# Swaps in a minibinder against a bacterial GNAT acetyltransferase

The binder covered a helix and neighbouring strands near the C-terminus of its target, a bacterial GNAT-family acetyltransferase. All structures and outcomes here were computed, and none was tested experimentally.

Target sequence: MNFDTRPYQPSDLLYLRQIYLASRTVAFTWESPQGYQLEDFDQATRDEVIWVAAVGDRPVGYISWWEPDNFVHHLFIDPHFTRRGIGSALLHSCLTQVGRPVSLKCVQRNTAAIAFYVSQGWWIVSTGHSPEGAYYRMVFDQE

Starting binder: MKKNKLKKVKATKKGDKYLLSFKLRDGSWKAQSVPMTEEEIEELLEALEELGFEAEVIPEEKQ

Co-folded model of the target and the binder:
């Protein structure tokens, strides 16, 4: 399967809203999907820098980055396109553009995501708690 | 294309807890976590094996 990564553009909005909603519904089964709205994407990513993975013109995943804290906020892949290297490609696109260290938070019960980040060279540096539950704070501090 | 699925990971016991380490290209090991409980490390190693890593647990013999 051929995909490319690129910066976000306004025509991506509807697709990214759908990816955000669908990914959370499938990936976070411990959360109730009844409260999810398409427009939640807009609030969650306001003022963030976004890279998109696309097959042709169709977005199939994205990564968002909050510049003030050098923080990766979202990495979501359309559930129909998982396990195809898209997450790694999106991380690469972001990490080549931003400084070090880069941080993120990942809820501890999302073991698949934690394993993915560790496999990509991220380091578990601390734990914490949020309304979503216990999380690991992870950092990437490699060139 | 690349043989990235040959990457190795280990959990080394440190007191009651374990450190996760990855094998670097030069053959040395680099710690990738703070100390984790046995339960935490077992779950993470299982997930890493699903990603194609070769995983092992190292008993207390490490100095």
């Amino acid at each position: 399967m051929n995909f490319d990564t690129r910066p976000y553009q306004p025509s991506d909005l509807l697709y990214l809203r759908q990816i955000y909603l669908a990914s959370r519904t499938v990936a976070f089964t411990w959360e109730s999907p009844q409260g999810y709205q398409l427009e939640d994407f807009d609030q969650a990513t306001r003022d963030e820098v976004i890279w998109v993975a696309a097959v042709g013109d169709r977005p199939v995943g994205y990564i968002s980055w909050w510049e003030p804290d050098n923080f990766v906020h979202h990495l979501f892949i359309d559930p129909h396109f998982t396990r195809r290297g898209i997450g790694s490609a999106l991380l690469h696109s972001c990490l080549t553009q931003v400084g070090r260290p880069v941080s993120l938070k990942c809820v501890q019960r999302n073991t698949a995501a934690i394993a993915f980040y560790v496999s990509q060279g991220w380091w578990i540096v601390s734990t914490g708690h949020s309304p979503e539950g216990a999380y690991y704070r992870m950092v990437f501090d490699q060139e | 294309m690349k043989k990235n699925k040959l990457k190795k990971v280990k959990a080394t016991k440190k007191g009651d807890k374990y450190l996760l380490s990855f094998k670097l290209r030069d053959g040395s090991w680099k710690a990738q976590s703070v100390p984790m409980t046995e339960e935490e490390i077992e779950e993470l190693l299982e997930a890493l094996e699903e990603l194609g890593f070769e995983a092992e647990v190292i008993p207390e013999e490490k100095q």

Each candidate was compared with the parent, the best design at that point. The binder had 63 residues, and every residue named with a higher number belongs to the target.

## 1. V34R and E43K

V34R with E43K was a predicted regression from the parent. Binder Val34 had rested against target Val125 and shared a backbone hydrogen bond with Ile124, while Glu43 only grazed Thr111. The candidate could not be placed reliably, and neither swap could be blamed alone. Both were dropped.

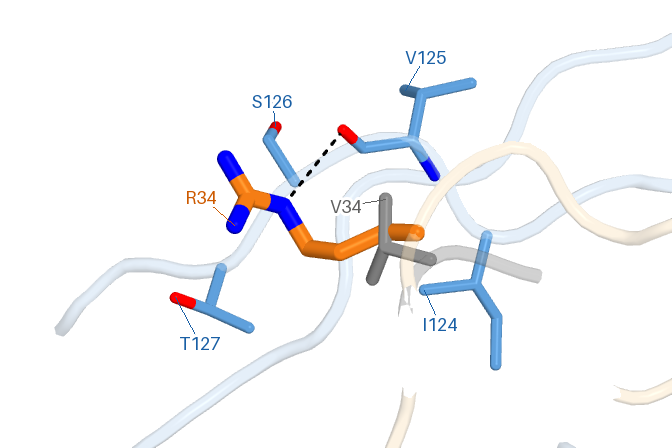
V34R near target Ile124, Val125, Ser126 and Thr127, with the old side chain gray, the new one orange and target residues blue. The close-ups each come from a single predicted structure, whose polar contacts are dashed; the text counts only contacts that most of the models share.

## 2. E40D

The model suggested that E40D raised affinity. In the binder's helix, Glu40 had brushed Gln108 and Tyr136, and the shorter aspartate brushed only Tyr136. Elsewhere, Gln32 gained a hydrogen bond to Trp123, so the benefit may have been indirect. The swap was carried forward.

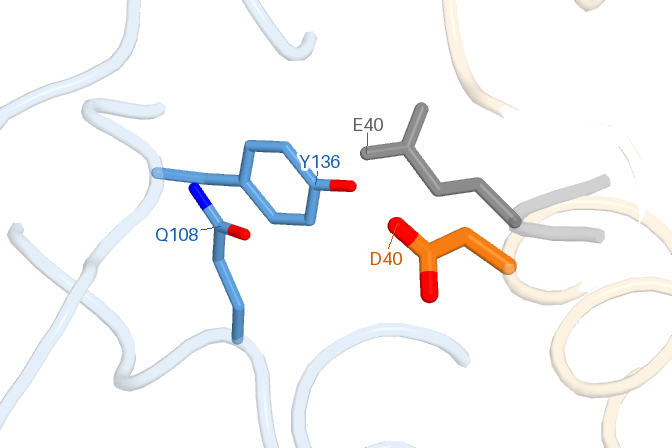
E40D beside target Gln108 and Tyr136.

## 3. Q32N and A47F

With Q32N and A47F, predicted affinity went up. Asn32 gave up glutamine's contacts with Trp123, instead lying against Ile124 and hydrogen bonding to its backbone. The backbone pairing with Ile124 moved from binder positions 32 and 34 to Ser33.

Ala47 had scarcely reached the target helix, whereas phenylalanine covered Thr111, Ala112 and Ala115. Either the rearranged loop or the added burial could have helped, and both swaps entered the parent.

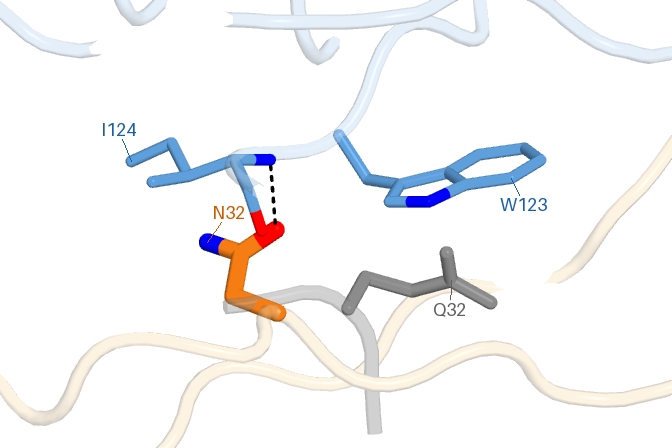
Q32N beside target Trp123 and Ile124.

## 4. E43Y

E43Y registered as a large predicted regression. In this parent, Glu43 sat against Thr111 and hydrogen bonded to it, but tyrosine made only glancing contact. The rigid ring probably could not reproduce the carboxylate's bonding geometry. Glu43 stayed.

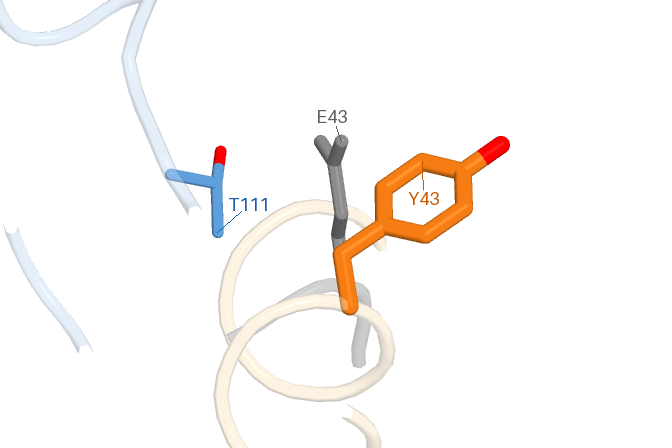
E43Y beside target Thr111.

## 5. F22D

The model put affinity far lower after F22D. From a binder strand, Phe22 had leaned on Val118 and Trp123, and with aspartate no dependable complex emerged. Stripping water from a charged group beside these nonpolar residues was probably costly. The parent was kept.

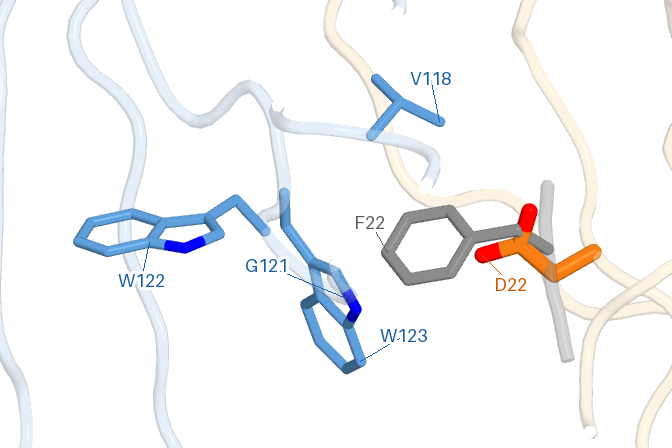
F22D near target Val118, Gly121, Trp122 and Trp123.

## 6. L44A

For L44A, predicted affinity was sharply down. Leu44 had reached from the binder's helix to Thr111, Ile114 and Ala115, and the alanine candidate had no reliable placement. A methyl group was likely too small to fill the space between the helices, so leucine remained.

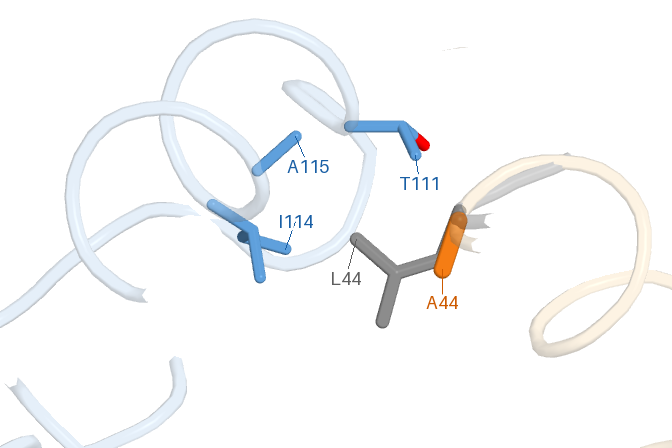
L44A laid onto the parent's pose, with target Thr111, Ile114 and Ala115.

## 7. K30R and S33K

K30R with S33K was a predicted improvement on the parent. Arg30 preserved lysine's contact with Trp123 and added a salt bridge to Asp141. Lys33 retained serine's backbone bond to Ile124 and contact with Val125, and also reached Trp123. Charge pairing and extra packing were both plausible contributors, and the swaps went forward together.

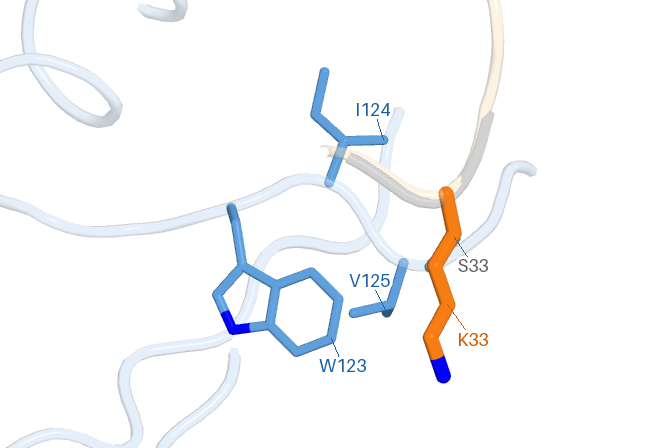
S33K beside target Trp123, Ile124 and Val125.

## 8. F22Q

The model indicated higher affinity with F22Q. Phenylalanine had contacted Val118, Gly121 and Trp123. Glutamine kept only Gly121 among these, but formed a hydrogen bond to the backbone of Trp122.

Set beside F22D, this suggested that the site accepted a neutral amide long enough to find a partner, and that aspartate had suffered from its charge or short reach. Gln22 joined the parent.

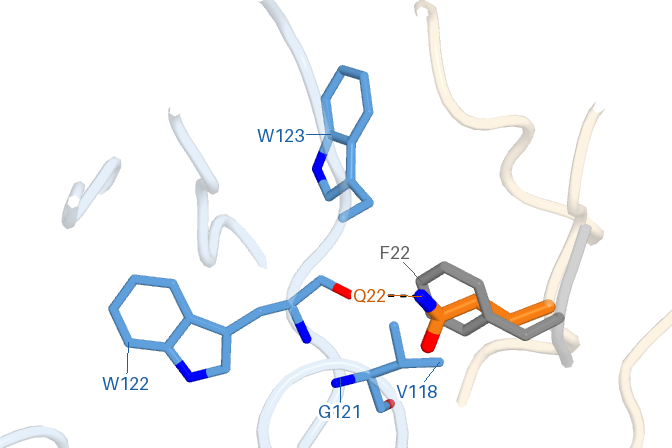
F22Q near target Val118, Gly121, Trp122 and Trp123.

## 9. F47M

With F47M, predicted affinity was essentially flat. Methionine still lay on Thr111 and Ala112 but lost Ala115, suggesting that a flexible hydrophobic chain could stand in for the ring. The parent kept Phe47.

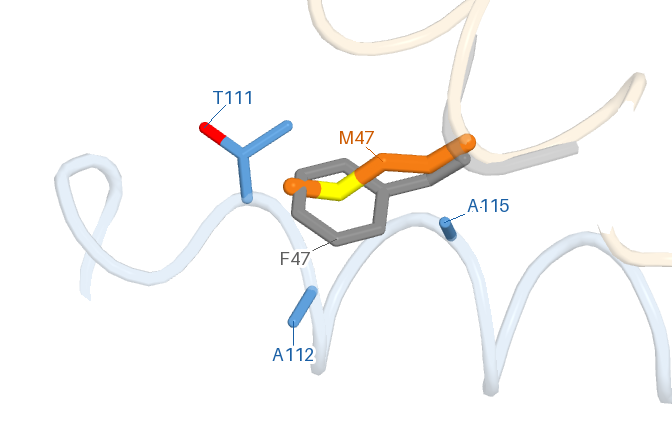
F47M beside target Thr111, Ala112 and Ala115.

## 10. K33I and F53L

K33I with F53L came out as a large predicted step back. Ile33 maintained lysine's contacts with Trp123 and Val125 and the backbone bond to Ile124, while Leu53 met Ser119 as phenylalanine had. The contacts did not explain the loss, and neither swap was tested alone. Both were discarded.

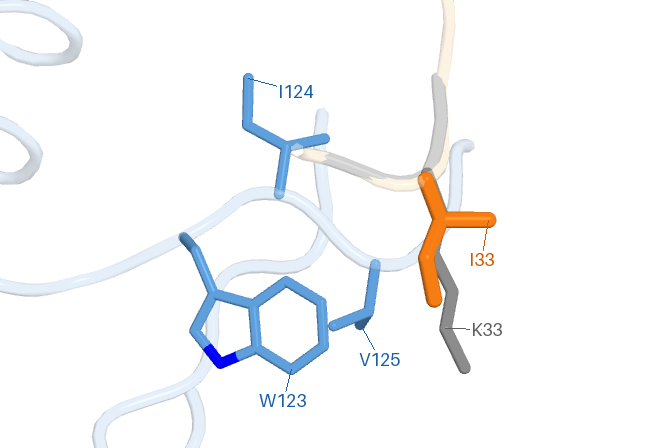
K33I beside target Trp123, Ile124 and Val125.

## 11. R25Q and F47V

The model suggested that R25Q with F47V left affinity about where it was. Gln25 lost arginine's hydrogen bonds to Gln142 and Glu143 at the target's tail. Val47 reached only Ala115, and Val34 parted from Tyr136. These lost contacts seemed to matter little, though the swaps could have offset each other. The parent stood.

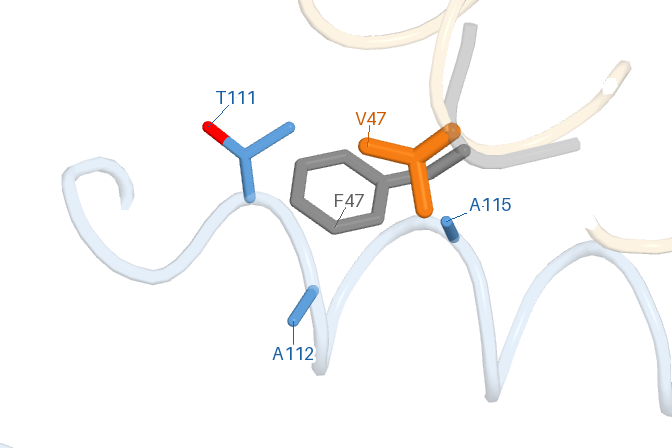
F47V near target Thr111, Ala112 and Ala115.

## 12. K33R and L48D

For K33R with L48D, computed affinity dropped steeply. Arg33 reproduced lysine's contacts. Leu48 had nestled against Ala115 and Val118, whereas aspartate found no steady partner, and nearby Leu44 lost Thr111 and Ile114. New contacts from Lys7 to Ser119, Gln22 to Val118 and Glu50 to Arg83 did not compensate.

A charge in the helix's hydrophobic face was the likelier cause, although the pair did not isolate it. Neither swap was kept.

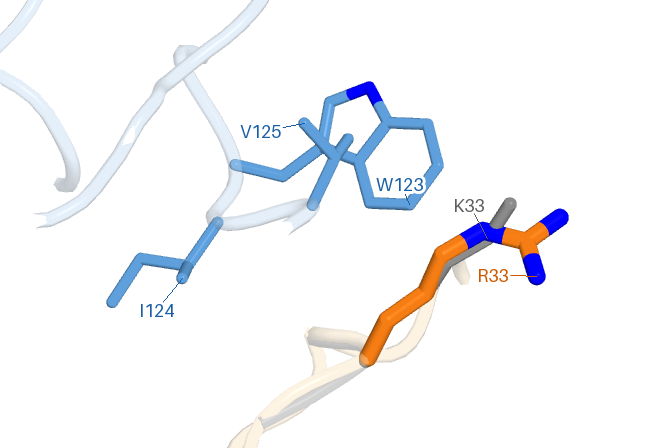
K33R beside target Trp123, Ile124 and Val125.

## 13. V34S

V34S was a large modelled regression. Val34 had sat among Ile124, Ser126, Thr127 and Tyr136, and with serine the binder's position became uncertain. Together with the earlier candidate containing V34R, this suggested a preference for a compact nonpolar side chain. Valine stayed.

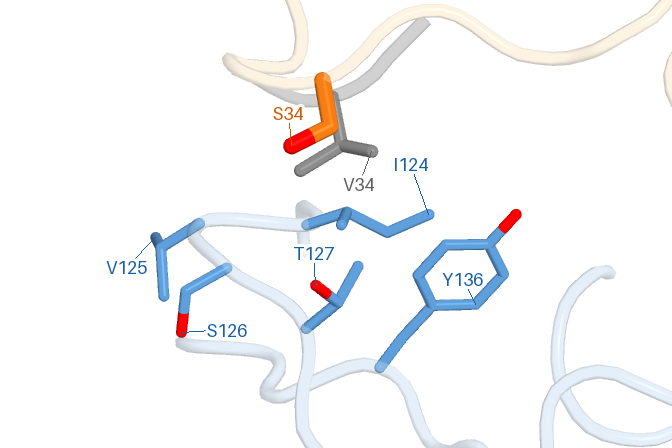
V34S laid onto the parent's pose, with target Ile124, Val125, Ser126, Thr127 and Tyr136.

## 14. R25L

According to the model, R25L left affinity roughly as before. The hydrogen bonds to Gln142 and Glu143 disappeared, leucine made no lasting target contact, and Val34 again lost Tyr136. Bonds to a chain end may have offered little because water could readily replace them. The swap was not adopted.

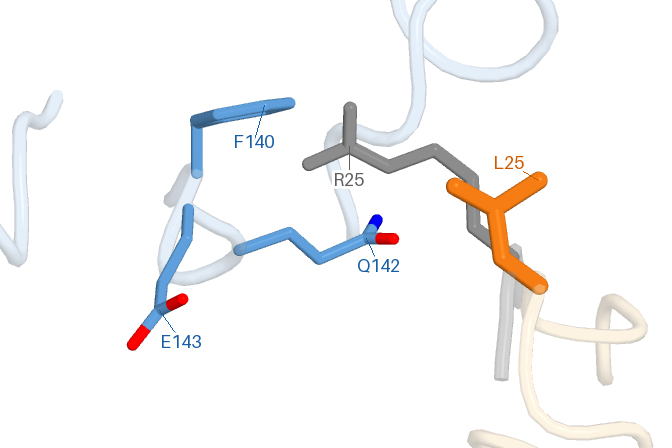
R25L near target Phe140, Gln142 and Glu143.

## 15. F47V

For F47V alone, predicted affinity was about level. Valine held Ala115 but gave up Thr111 and Ala112, and Val34 lost Tyr136. As with methionine, the ring's broad coverage appeared dispensable, a reason for caution in crediting it for the gain in candidate 3. The parent was unchanged.

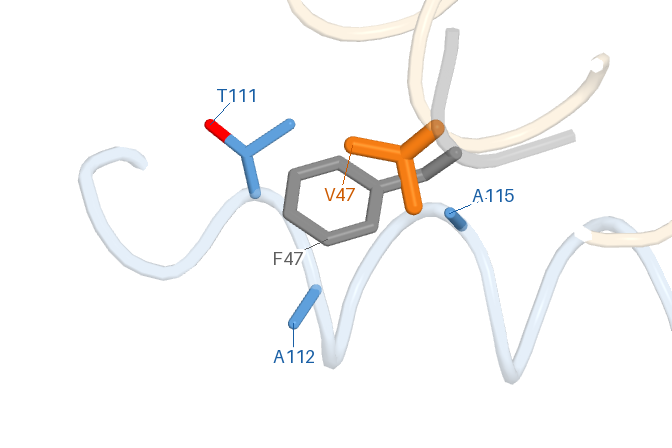
F47V beside target Thr111, Ala112 and Ala115.

## 16. R25P and K33M

R25P with K33M brought no clear predicted change from the parent. Proline lost the bonds to the target's tail and merely skimmed Gln142. Met33 preserved the contacts with Trp123 and Val125 and the backbone bond to Ile124, suggesting that lysine's long chain mattered more than its charge. Neither swap went forward.

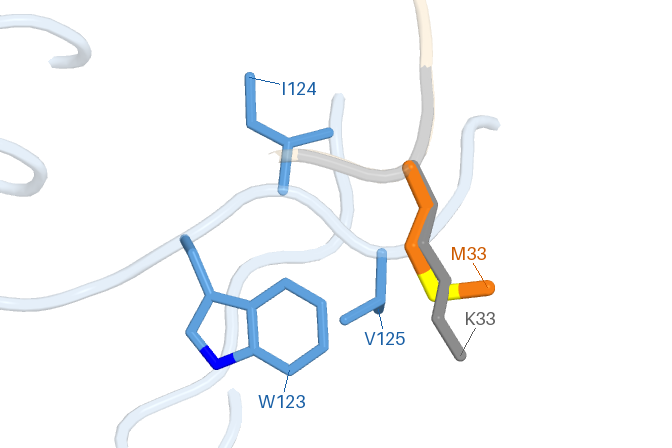
K33M beside target Trp123, Ile124 and Val125.

## 17. N32G

The model pointed to lower affinity with N32G. Asparagine's packing and hydrogen bond at Ile124 gave way to faint contact with Trp123 and Ile124. Gln22 also shifted, leaving Gly121 and gaining a bond to the backbone of Val118. Glycine probably both removed an anchor and loosened the loop. Asn32 was retained.

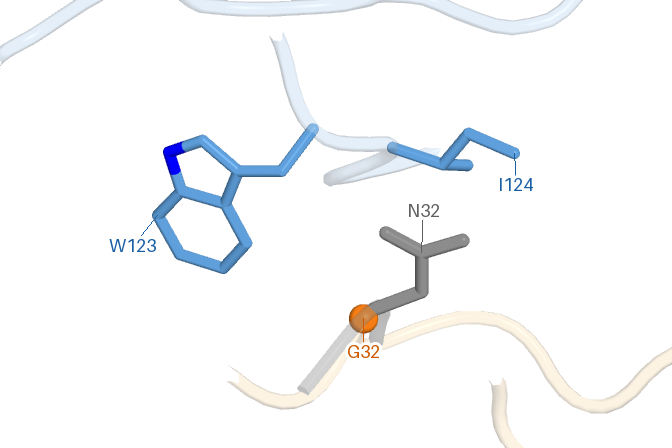
N32G beside target Trp123 and Ile124.

## The resulting design and the target's preferences

The best design was candidate 8, carrying F22Q, K30R, Q32N, S33K, E40D and A47F. It was predicted to be far better than the starting binder, with a confidently modelled interface.

Final binder: MKKNKLKKVKATKKGDKYLLSQKLRDGSWRANKVPMTEEDIEELLEFLEELGFEAEVIPEEKQ

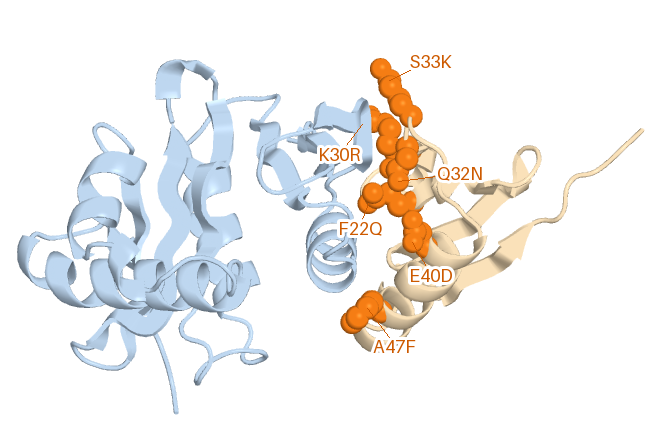
The whole final complex, with the target pale blue, the binder pale orange and side chains that differ from the start as orange spheres.

Against the target helix from Thr111 to Val118, the predictions favored a hydrophobic face built on binder Leu44 and probably Leu48, with Glu43 hydrogen bonding at its edge. Along the target strand around Ile124, they favored asparagine at 32, backbone pairing at 33 and a compact nonpolar valine at 34. Glutamine, able to reach the Trp122 backbone, was preferred at 22, and aspartate over glutamate at 40. Arg30, paired with Asp141, and the long side chain of Lys33 were favored jointly.

Position 47 accepted phenylalanine, methionine or valine, and position 25 tolerated losing its hydrogen bonds. The predictions argued against shrinking Leu44, and against aspartate at 22, glycine at 32, serine at 34 or tyrosine at 43. Evidence from paired swaps alone also counselled against charge at 34 or 48, and against combining K33I with F53L.